# Reading a nanobody interface on AbiGi

Our target is the abortive phage resistance antitoxin AbiGi, from Gammaproteobacteria: MPAKSHTLFHFTRSSGTLKSILKNGFWPRYCLEDIKWIEDEDNEFVAYPMVCFCDIPLSRVEEHVGFYGEFGLGLTKEWALKNGMTPVHYISQTSELPKSYNTLVDLLGESDKKDQGWEVLRFMLAHTKPLEGRMSVSGELINKEFHQESEWRYIARNENIHDTIVGNDYKTQEFIEGRNNETKRFCMLKFLPSDIKYIFVRNDSDIPEIIKFIQSELGGYPLNDVLLLISRVTSLESIRNDV

Our starting binder is this nanobody: EVQLLESGGGLVQAGDSLRLSCAASGRILNIYAMGWFRQAPGKEREFVAAIRLSSGNTYYADSVKGRFTISRDNAKNTVYLQMNSLKPEDTAIYYCAARNLFIRLKLSEEKGYNYWGQGTQVTVSS

Folding the sequences together gives this model.
Amino acid sequence: MPAKSHTLFHFTRSSGTLKSILKNGFWPRYCLEDIKWIEDEDNEFVAYPMVCFCDIPLSRVEEHVGFYGEFGLGLTKEWALKNGMTPVHYISQTSELPKSYNTLVDLLGESDKKDQGWEVLRFMLAHTKPLEGRMSVSGELINKEFHQESEWRYIARNENIHDTIVGNDYKTQEFIEGRNNETKRFCMLKFLPSDIKYIFVRNDSDIPEIIKFIQSELGGYPLNDVLLLISRVTSLESIRNDV
Amino acid sequence: EVQLLESGGGLVQAGDSLRLSCAASGRILNIYAMGWFRQAPGKEREFVAAIRLSSGNTYYADSVKGRFTISRDNAKNTVYLQMNSLKPEDTAIYYCAARNLFIRLKLSEEKGYNYWGQGTQVTVSS
Repeated sequence: MPAKSHTLFHFTRSSGTLKSILKNGFWPRYCLEDIKWIEDEDNEFVAYPMVCFCDIPLSRVEEHVGFYGEFGLGLTKEWALKNGMTPVHYISQTSELPKSYNTLVDLLGESDKKDQGWEVLRFMLAHTKPLEGRMSVSGELINKEFHQESEWRYIARNENIHDTIVGNDYKTQEFIEGRNNETKRFCMLKFLPSDIKYIFVRNDSDIPEIIKFIQSELGGYPLNDVLLLISRVTSLESIRNDV
Repeated sequence: EVQLLESGGGLVQAGDSLRLSCAASGRILNIYAMGWFRQAPGKEREFVAAIRLSSGNTYYADSVKGRFTISRDNAKNTVYLQMNSLKPEDTAIYYCAARNLFIRLKLSEEKGYNYWGQGTQVTVSS
């Protein structure tokens, strides 16, 4: 029987980012999404402000760290559901679903309620992706099979932020960072120590640094919560050696 | 809610130029494109020009290509329509329009726009 997962994983490439998450929470950032699967001649990509998690069993964590980074957190699904997170809707590009979205756009265009309808549609699109497509990694486009990620996402929405970035603006780093600073101000995704089930670092040599960071920066939480959080720290080096 | 305020209409002679402005206010963060439509007396409203606010890409009706230029000032949340070489057949009420949709419907399609101004009259005499 496959193991049931109760934990969502988030990976990052540096201990600095991991520390920032532990101290400040998750920062929704504008992430590029391939939208070629919708019939639109002008836009191939859109960026949504989001935080992404992988719904995978602990035994598969090693498969993801090479791509996303060797530092990370595992959080409970209870926390995710409490914050309105949901699995991504993966669609086949050859099915009728892309056409159904296009038909819905057209029908809403005839409606007195198109403003509200298109706002809802933008939110639904932000939770939908094809089985595979292109994504940007360090400024380069690669093809990836998205459904193997088992992604859950938090889509930030707030009256003070833009729902999307479209057009050439996502190619300008300074512009994207301006939009990301808006989500930092209004949309940080918070958690408590008790919401964390795992903390991953690259090597055993990274462990003392993270423990010292937890003690110094998170010491305002109840002592038992801090001690349990420290007990969640492990290295991927150690995991590789035993699995 | 988004409000659109047109200005710059008036009476001019054939061959003259005129510049229309449309200022957007309210909940404008999710406006992806703005454009101009016009309606002559007894006729249906027709597309004139549109601009995608993020990219600056522009689109024109064939009847105005080369004569009209749409532009934007994102700092003022304003779009402009520079109308050169005006003809009597350009006489119409000009409406500013905006949309909160970034996909699919062509910018020339009226049904893709969900916010409209009250219009400004442009009259071109012979």

The site is largely helical, with flanking loops. The binder's CDR3 lies among target residues Asp40, Asp106 and Asp115 and the nonpolar Val105 and Trp118, while CDR1 meets the target's loop around His162. Numbering is sequential along each chain, without an antibody scheme. Every structure and binding effect we discuss is inferred by computation, and none is measured.

## 1. p.Leu101Gln, p.Ile103Leu, p.Lys111Tyr

With these three CDR3 substitutions, predicted binding falls far below the start, which remains the current lead. No reliable pose emerges. Binder Leu101 originally rests on target Trp118, and binder Lys111 pairs with target Glu110, so losing a greasy contact and a charge pair may be responsible.

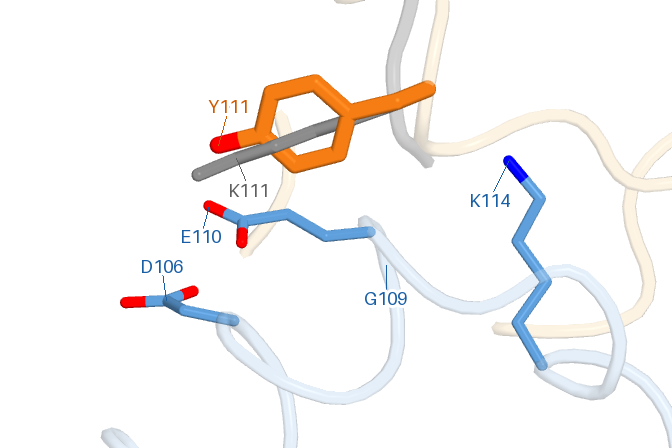
Here is p.Lys111Tyr near target Glu110 and Lys114, with the old side chain gray, the new one orange and target residues blue. The close-ups each come from a single predicted structure, whose polar contacts are dashed; the discussion ignores those that don't recur across predictions.

## 2. p.Asn100Ser, p.Ile103Leu, p.Gly112Trp

This variant ranks higher and becomes the current lead, carrying all three substitutions forward. Where glycine only grazed the target, binder Trp112 covers target Val105, Asp106 and Trp118. Position 103 shifts from target Ile38 to Asp40, and Ser100 gives up hydrogen bonds to target Asp115. Burying a large ring is a plausible explanation, though we cannot divide the credit.

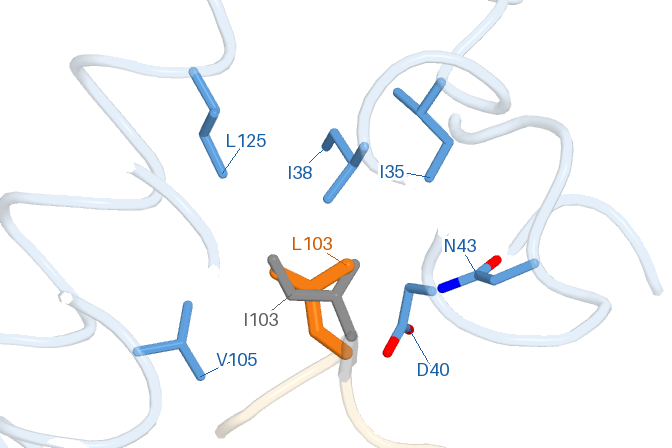
We see p.Ile103Leu beside target Ile38 and Asp40.

## 3. p.Ser100Asn, p.Arg104Met

Computed binding goes down. Binder Asn100 regains a hydrogen bond to target Asp115, but methionine cannot keep Arg104's salt bridges to target Asp40 and Asp106. A neutral chain probably suits this acidic patch poorly.

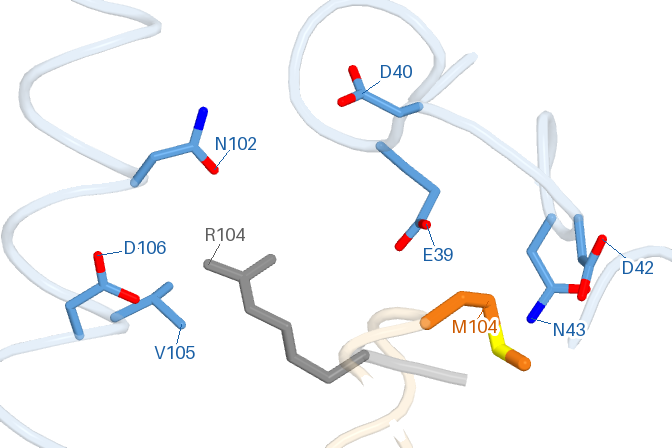
This is p.Arg104Met among target Glu39, Asp40 and Asp106.

## 4. p.Tyr32Gln, p.Phe102Gly, p.Leu105Phe

The result is a large predicted loss, with no dependable pose. In the current lead, binder Tyr32 touches target Val166, binder Phe102 lies against target Val46 and Arg122, and binder Leu105 meets target Asn43. Removing two rings and adding another may disrupt that fit.

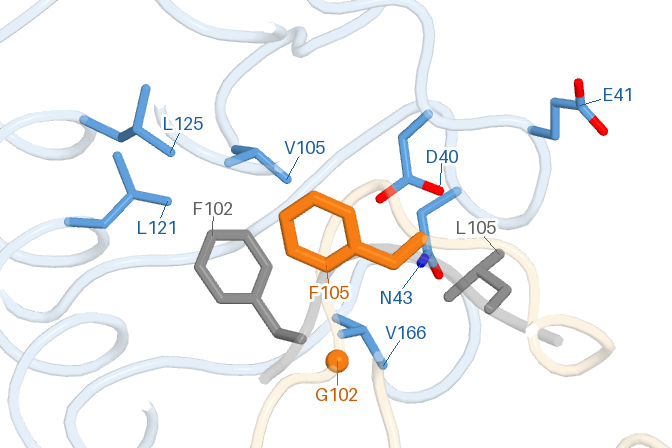
Both p.Phe102Gly and p.Leu105Phe appear near target Asn43 and Leu125.

## 5. p.Asn30Tyr, p.Arg104Val, p.Leu105Arg

Predicted affinity decreases. The new binder Arg105 reaches target Asp106 and Asn102, but Val104 loses the bridge to target Asp40, and Tyr30 loses a hydrogen bond to target Asp163. Moving the charge one position along apparently does not compensate.

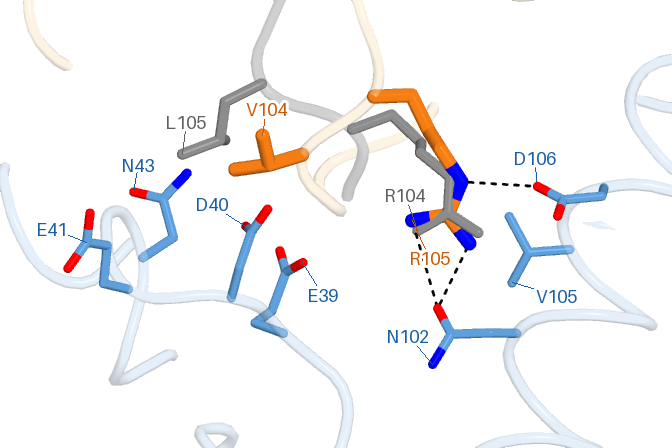
The view shows p.Arg104Val and p.Leu105Arg with target Asp40, Asn102 and Asp106.

## 6. p.Asn30Ile, p.Ser54Asp, p.Ser100Val

This combination ranks far lower. In CDR2, binder Ser54's hydrogen bond to target Asp169 gives way to two neighboring negative charges, which likely repel. Binder Ile30 also drops its bond to target Asp163, while Val100 trades a backbone bond to target Arg122 for contact with Trp118.

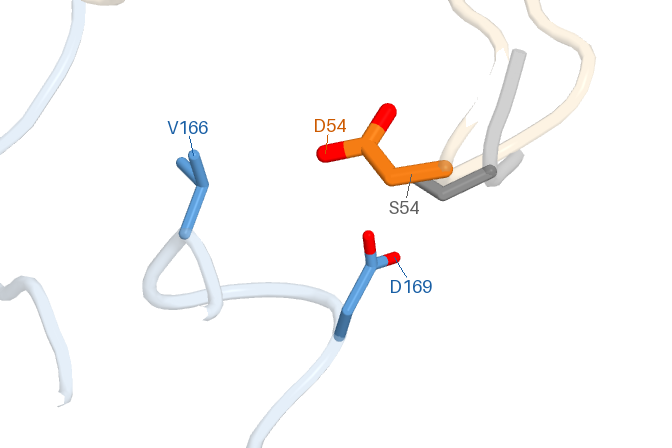
Here p.Ser54Asp sits beside target Val166 and Asp169.

## 7. p.Tyr32Phe, p.Asn114Arg

Predicted binding is reduced. Binder Phe32 still touches target Val166. Binder Arg114 reaches the backbone of target Asp112 but gives up asparagine's hydrogen bond to target Asp115 and its contact with Trp118, suggesting that the shorter amide fits better.

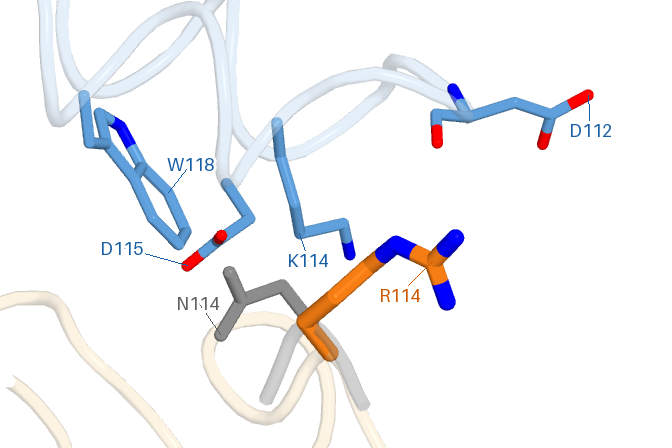
We see p.Asn114Arg with target Asp112, Asp115 and Trp118.

## 8. p.Leu29Glu, p.Ser54Ile, p.Asn114His

Computed binding goes down sharply. Binder Glu29 exchanges leucine's packing along target Asn160, Ile161 and His162 for a backbone hydrogen bond. Binder Ile54 and His114 lose their bonds to target Asp169 and Asp115, respectively. Fresh contacts with target Phe175 and Trp118 seem insufficient to offset this.

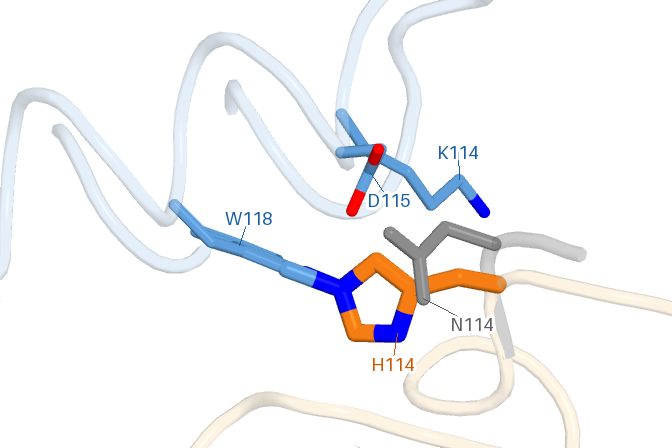
This is p.Asn114His beside target Lys114, Asp115 and Trp118.

## 9. p.Tyr32Glu, p.Arg104Tyr

Here the predicted loss is large, and the model cannot place the binder with confidence. The substitutions put a charge where the binder touched target Val166 and remove the one that paired with target Asp40 and Asp106. Either could be costly.

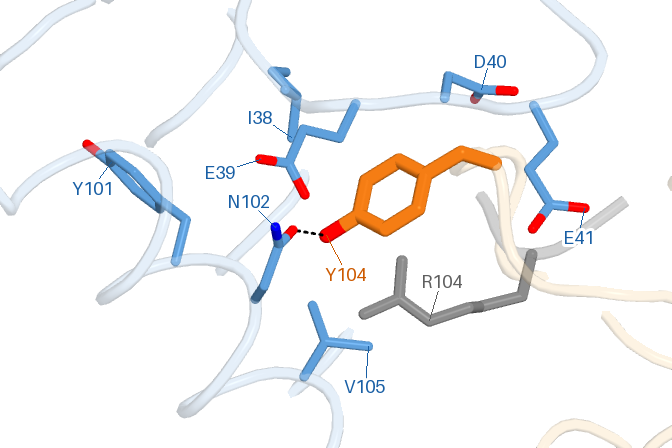
The view shows p.Arg104Tyr near target Asp40 and Asn102.

## 10. p.Arg104Lys, p.Tyr115Trp

The variant ranks lower. Binder Trp115 touches target Asp115, as tyrosine did. Binder Lys104 keeps the bridge to target Asp106 but loses Asp40 and Asn102. Charge alone may not suffice, since arginine's branched tip can engage more partners at once.

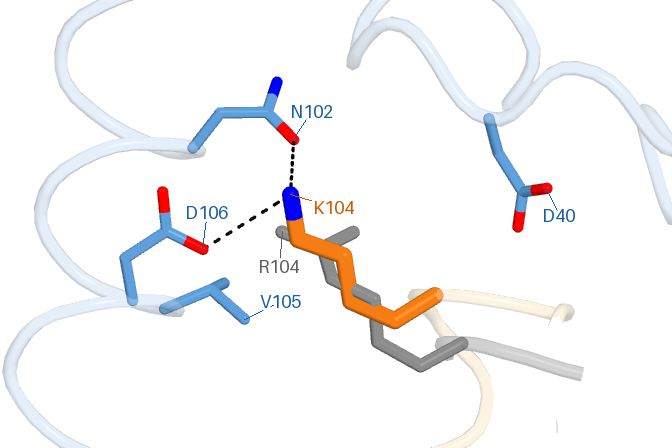
Here is p.Arg104Lys with target Asp40, Asn102 and Asp106.

## 11. p.Phe102Met, p.Tyr115Phe

Predicted affinity decreases. Binder Met102 keeps the ring's contacts and adds target Leu125 and Thr164, while binder Phe115 stays against target Asp115. Those contacts do not explain the loss, although a flexible chain may pack less firmly than a ring.

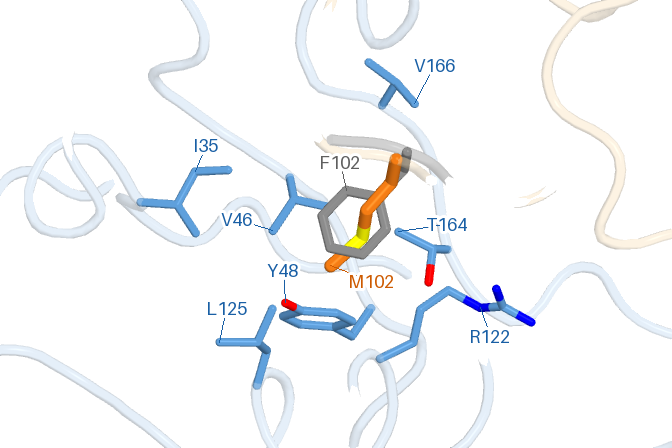
We see p.Phe102Met among target Val46, Arg122 and Leu125.

## 12. p.Asn30Gln, p.Tyr32Leu

This CDR1 pair brings a predicted gain, and both substitutions enter the current lead. Binder Gln30 loses the hydrogen bond to target Asp163, and binder Leu32 only brushes target Thr164 and Val166. Meanwhile, binder Leu105 gains contact with that valine. Perhaps the smaller residue at 32 lets CDR3 settle, but the contacts offer no clear explanation.

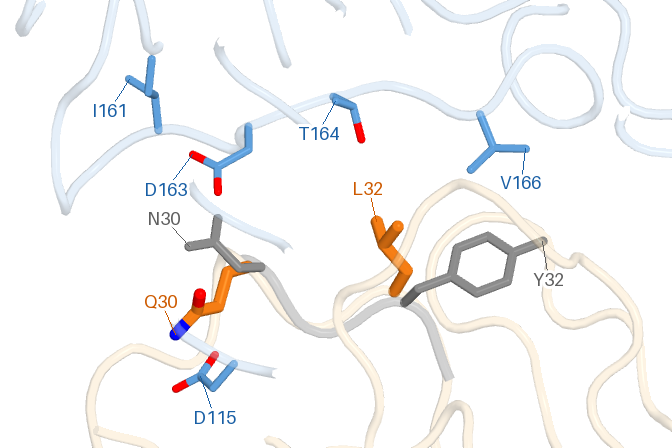
Both p.Asn30Gln and p.Tyr32Leu appear near target Asp163, Thr164 and Val166.

## 13. p.Arg104Asn, p.Asn114Lys

Predicted binding is greatly reduced, and the pose becomes uncertain. The substitutions remove the arginine bridging target Asp40 and Asp106 and the amide bonding to target Asp115. The binder's net charge is unchanged, suggesting that placement matters.

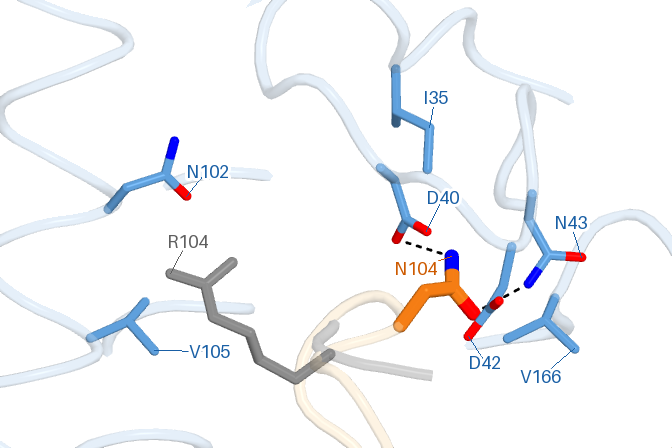
This is p.Arg104Asn near target Asp40 and Asn102.

## 14. p.Leu29Asn, p.Leu32Ile, p.Phe102Leu

These substitutions rank far lower. Binder Leu102 keeps target Val46 but no longer reaches Arg122 or Leu125, possibly leaving the pocket underfilled. Binder Asn29 swaps packing on target Asn160 for a bond to Glu159's backbone. Binder Ile32 touches target Val166, which binder Leu105 loses.

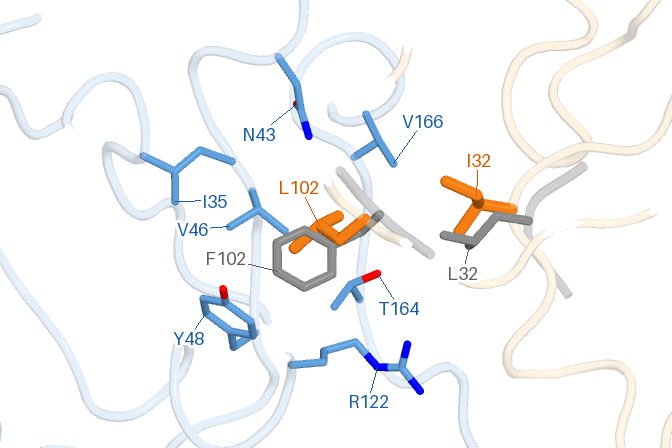
The view shows p.Phe102Leu and p.Leu32Ile with target Val46, Arg122 and Val166.

## 15. p.Leu32Val, p.Ser55Thr

Computed binding goes down. Again position 32 takes up target Val166 while binder Leu105 lets go. Binder Thr55 loses serine's hydrogen bond to target Asp169, although binder Arg52 gains a salt bridge there. Either substitution could account for the drop.

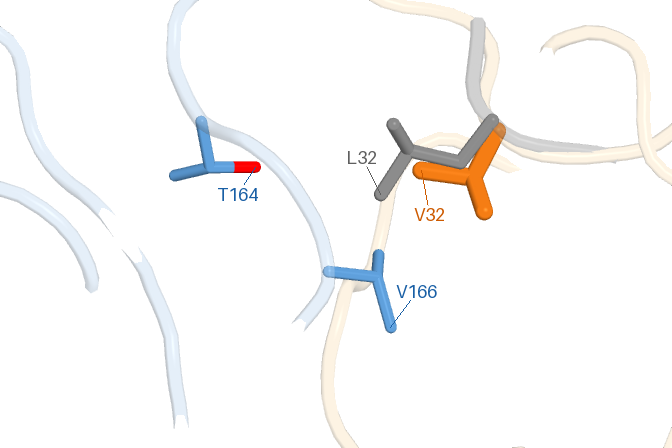
Here p.Leu32Val lies beside target Thr164 and Val166.

## 16. p.Leu32Tyr, p.Lys111Ser, p.Trp112Asp

We get a large predicted loss and no trustworthy pose. Binder Tyr32 was tolerated earlier, so suspicion falls mainly on CDR3. Serine removes the charge that paired with target Glu110, and aspartate replaces the ring covering target Val105 and Trp118 with an acid near Asp106.

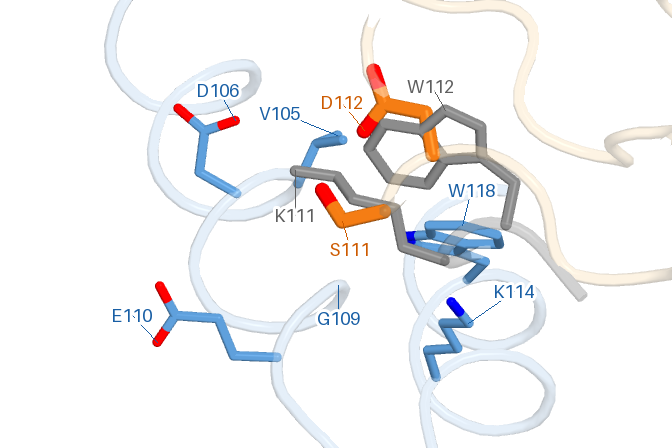
We see p.Lys111Ser and p.Trp112Asp with target Asp106, Glu110 and Trp118.

## What the predictions favor

Variant 12 is the best overall, ranking far higher than the start with a confidently modelled interface. It carries p.Asn30Gln, p.Tyr32Leu, p.Asn100Ser, p.Ile103Leu and p.Gly112Trp.

Its sequence is: EVQLLESGGGLVQAGDSLRLSCAASGRILQILAMGWFRQAPGKEREFVAAIRLSSGNTYYADSVKGRFTISRDNAKNTVYLQMNSLKPEDTAIYYCAARSLFLRLKLSEEKWYNYWGQGTQVTVSS

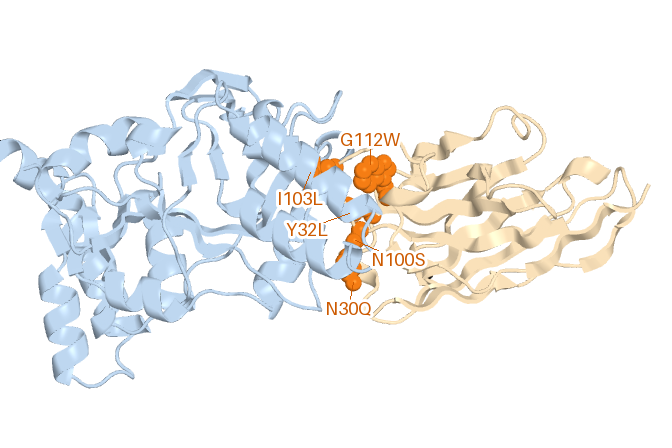
The whole final complex shows the target in pale blue, the binder in pale orange and the side chains that differ from the start as orange spheres.

Because substitutions always came in groups, preferences at single positions remain inferences. The predictions favor a CDR3 that combines precisely placed charge with broad nonpolar contact. Binder Arg104 spans target Asp40 and Asp106, and every variant replacing it ranks lower. Binder Lys111 pairs with target Glu110, and the compact Asn114 bonds to target Asp115. For packing, the models prefer binder Leu101 and Trp112 against target Trp118, and binder Phe102 among target Val46, Arg122 and Leu125.

Outside CDR3, they favor binder Leu29 along the target's His162 loop, Gln30 together with Leu32, and small hydroxyl side chains at 54 and 55, where serines bond to target Asp169. They argue against placing acids beside the target's acids, shrinking the rings at binder positions 102 and 112, and trading the leucines at 29 and 101 for polar side chains.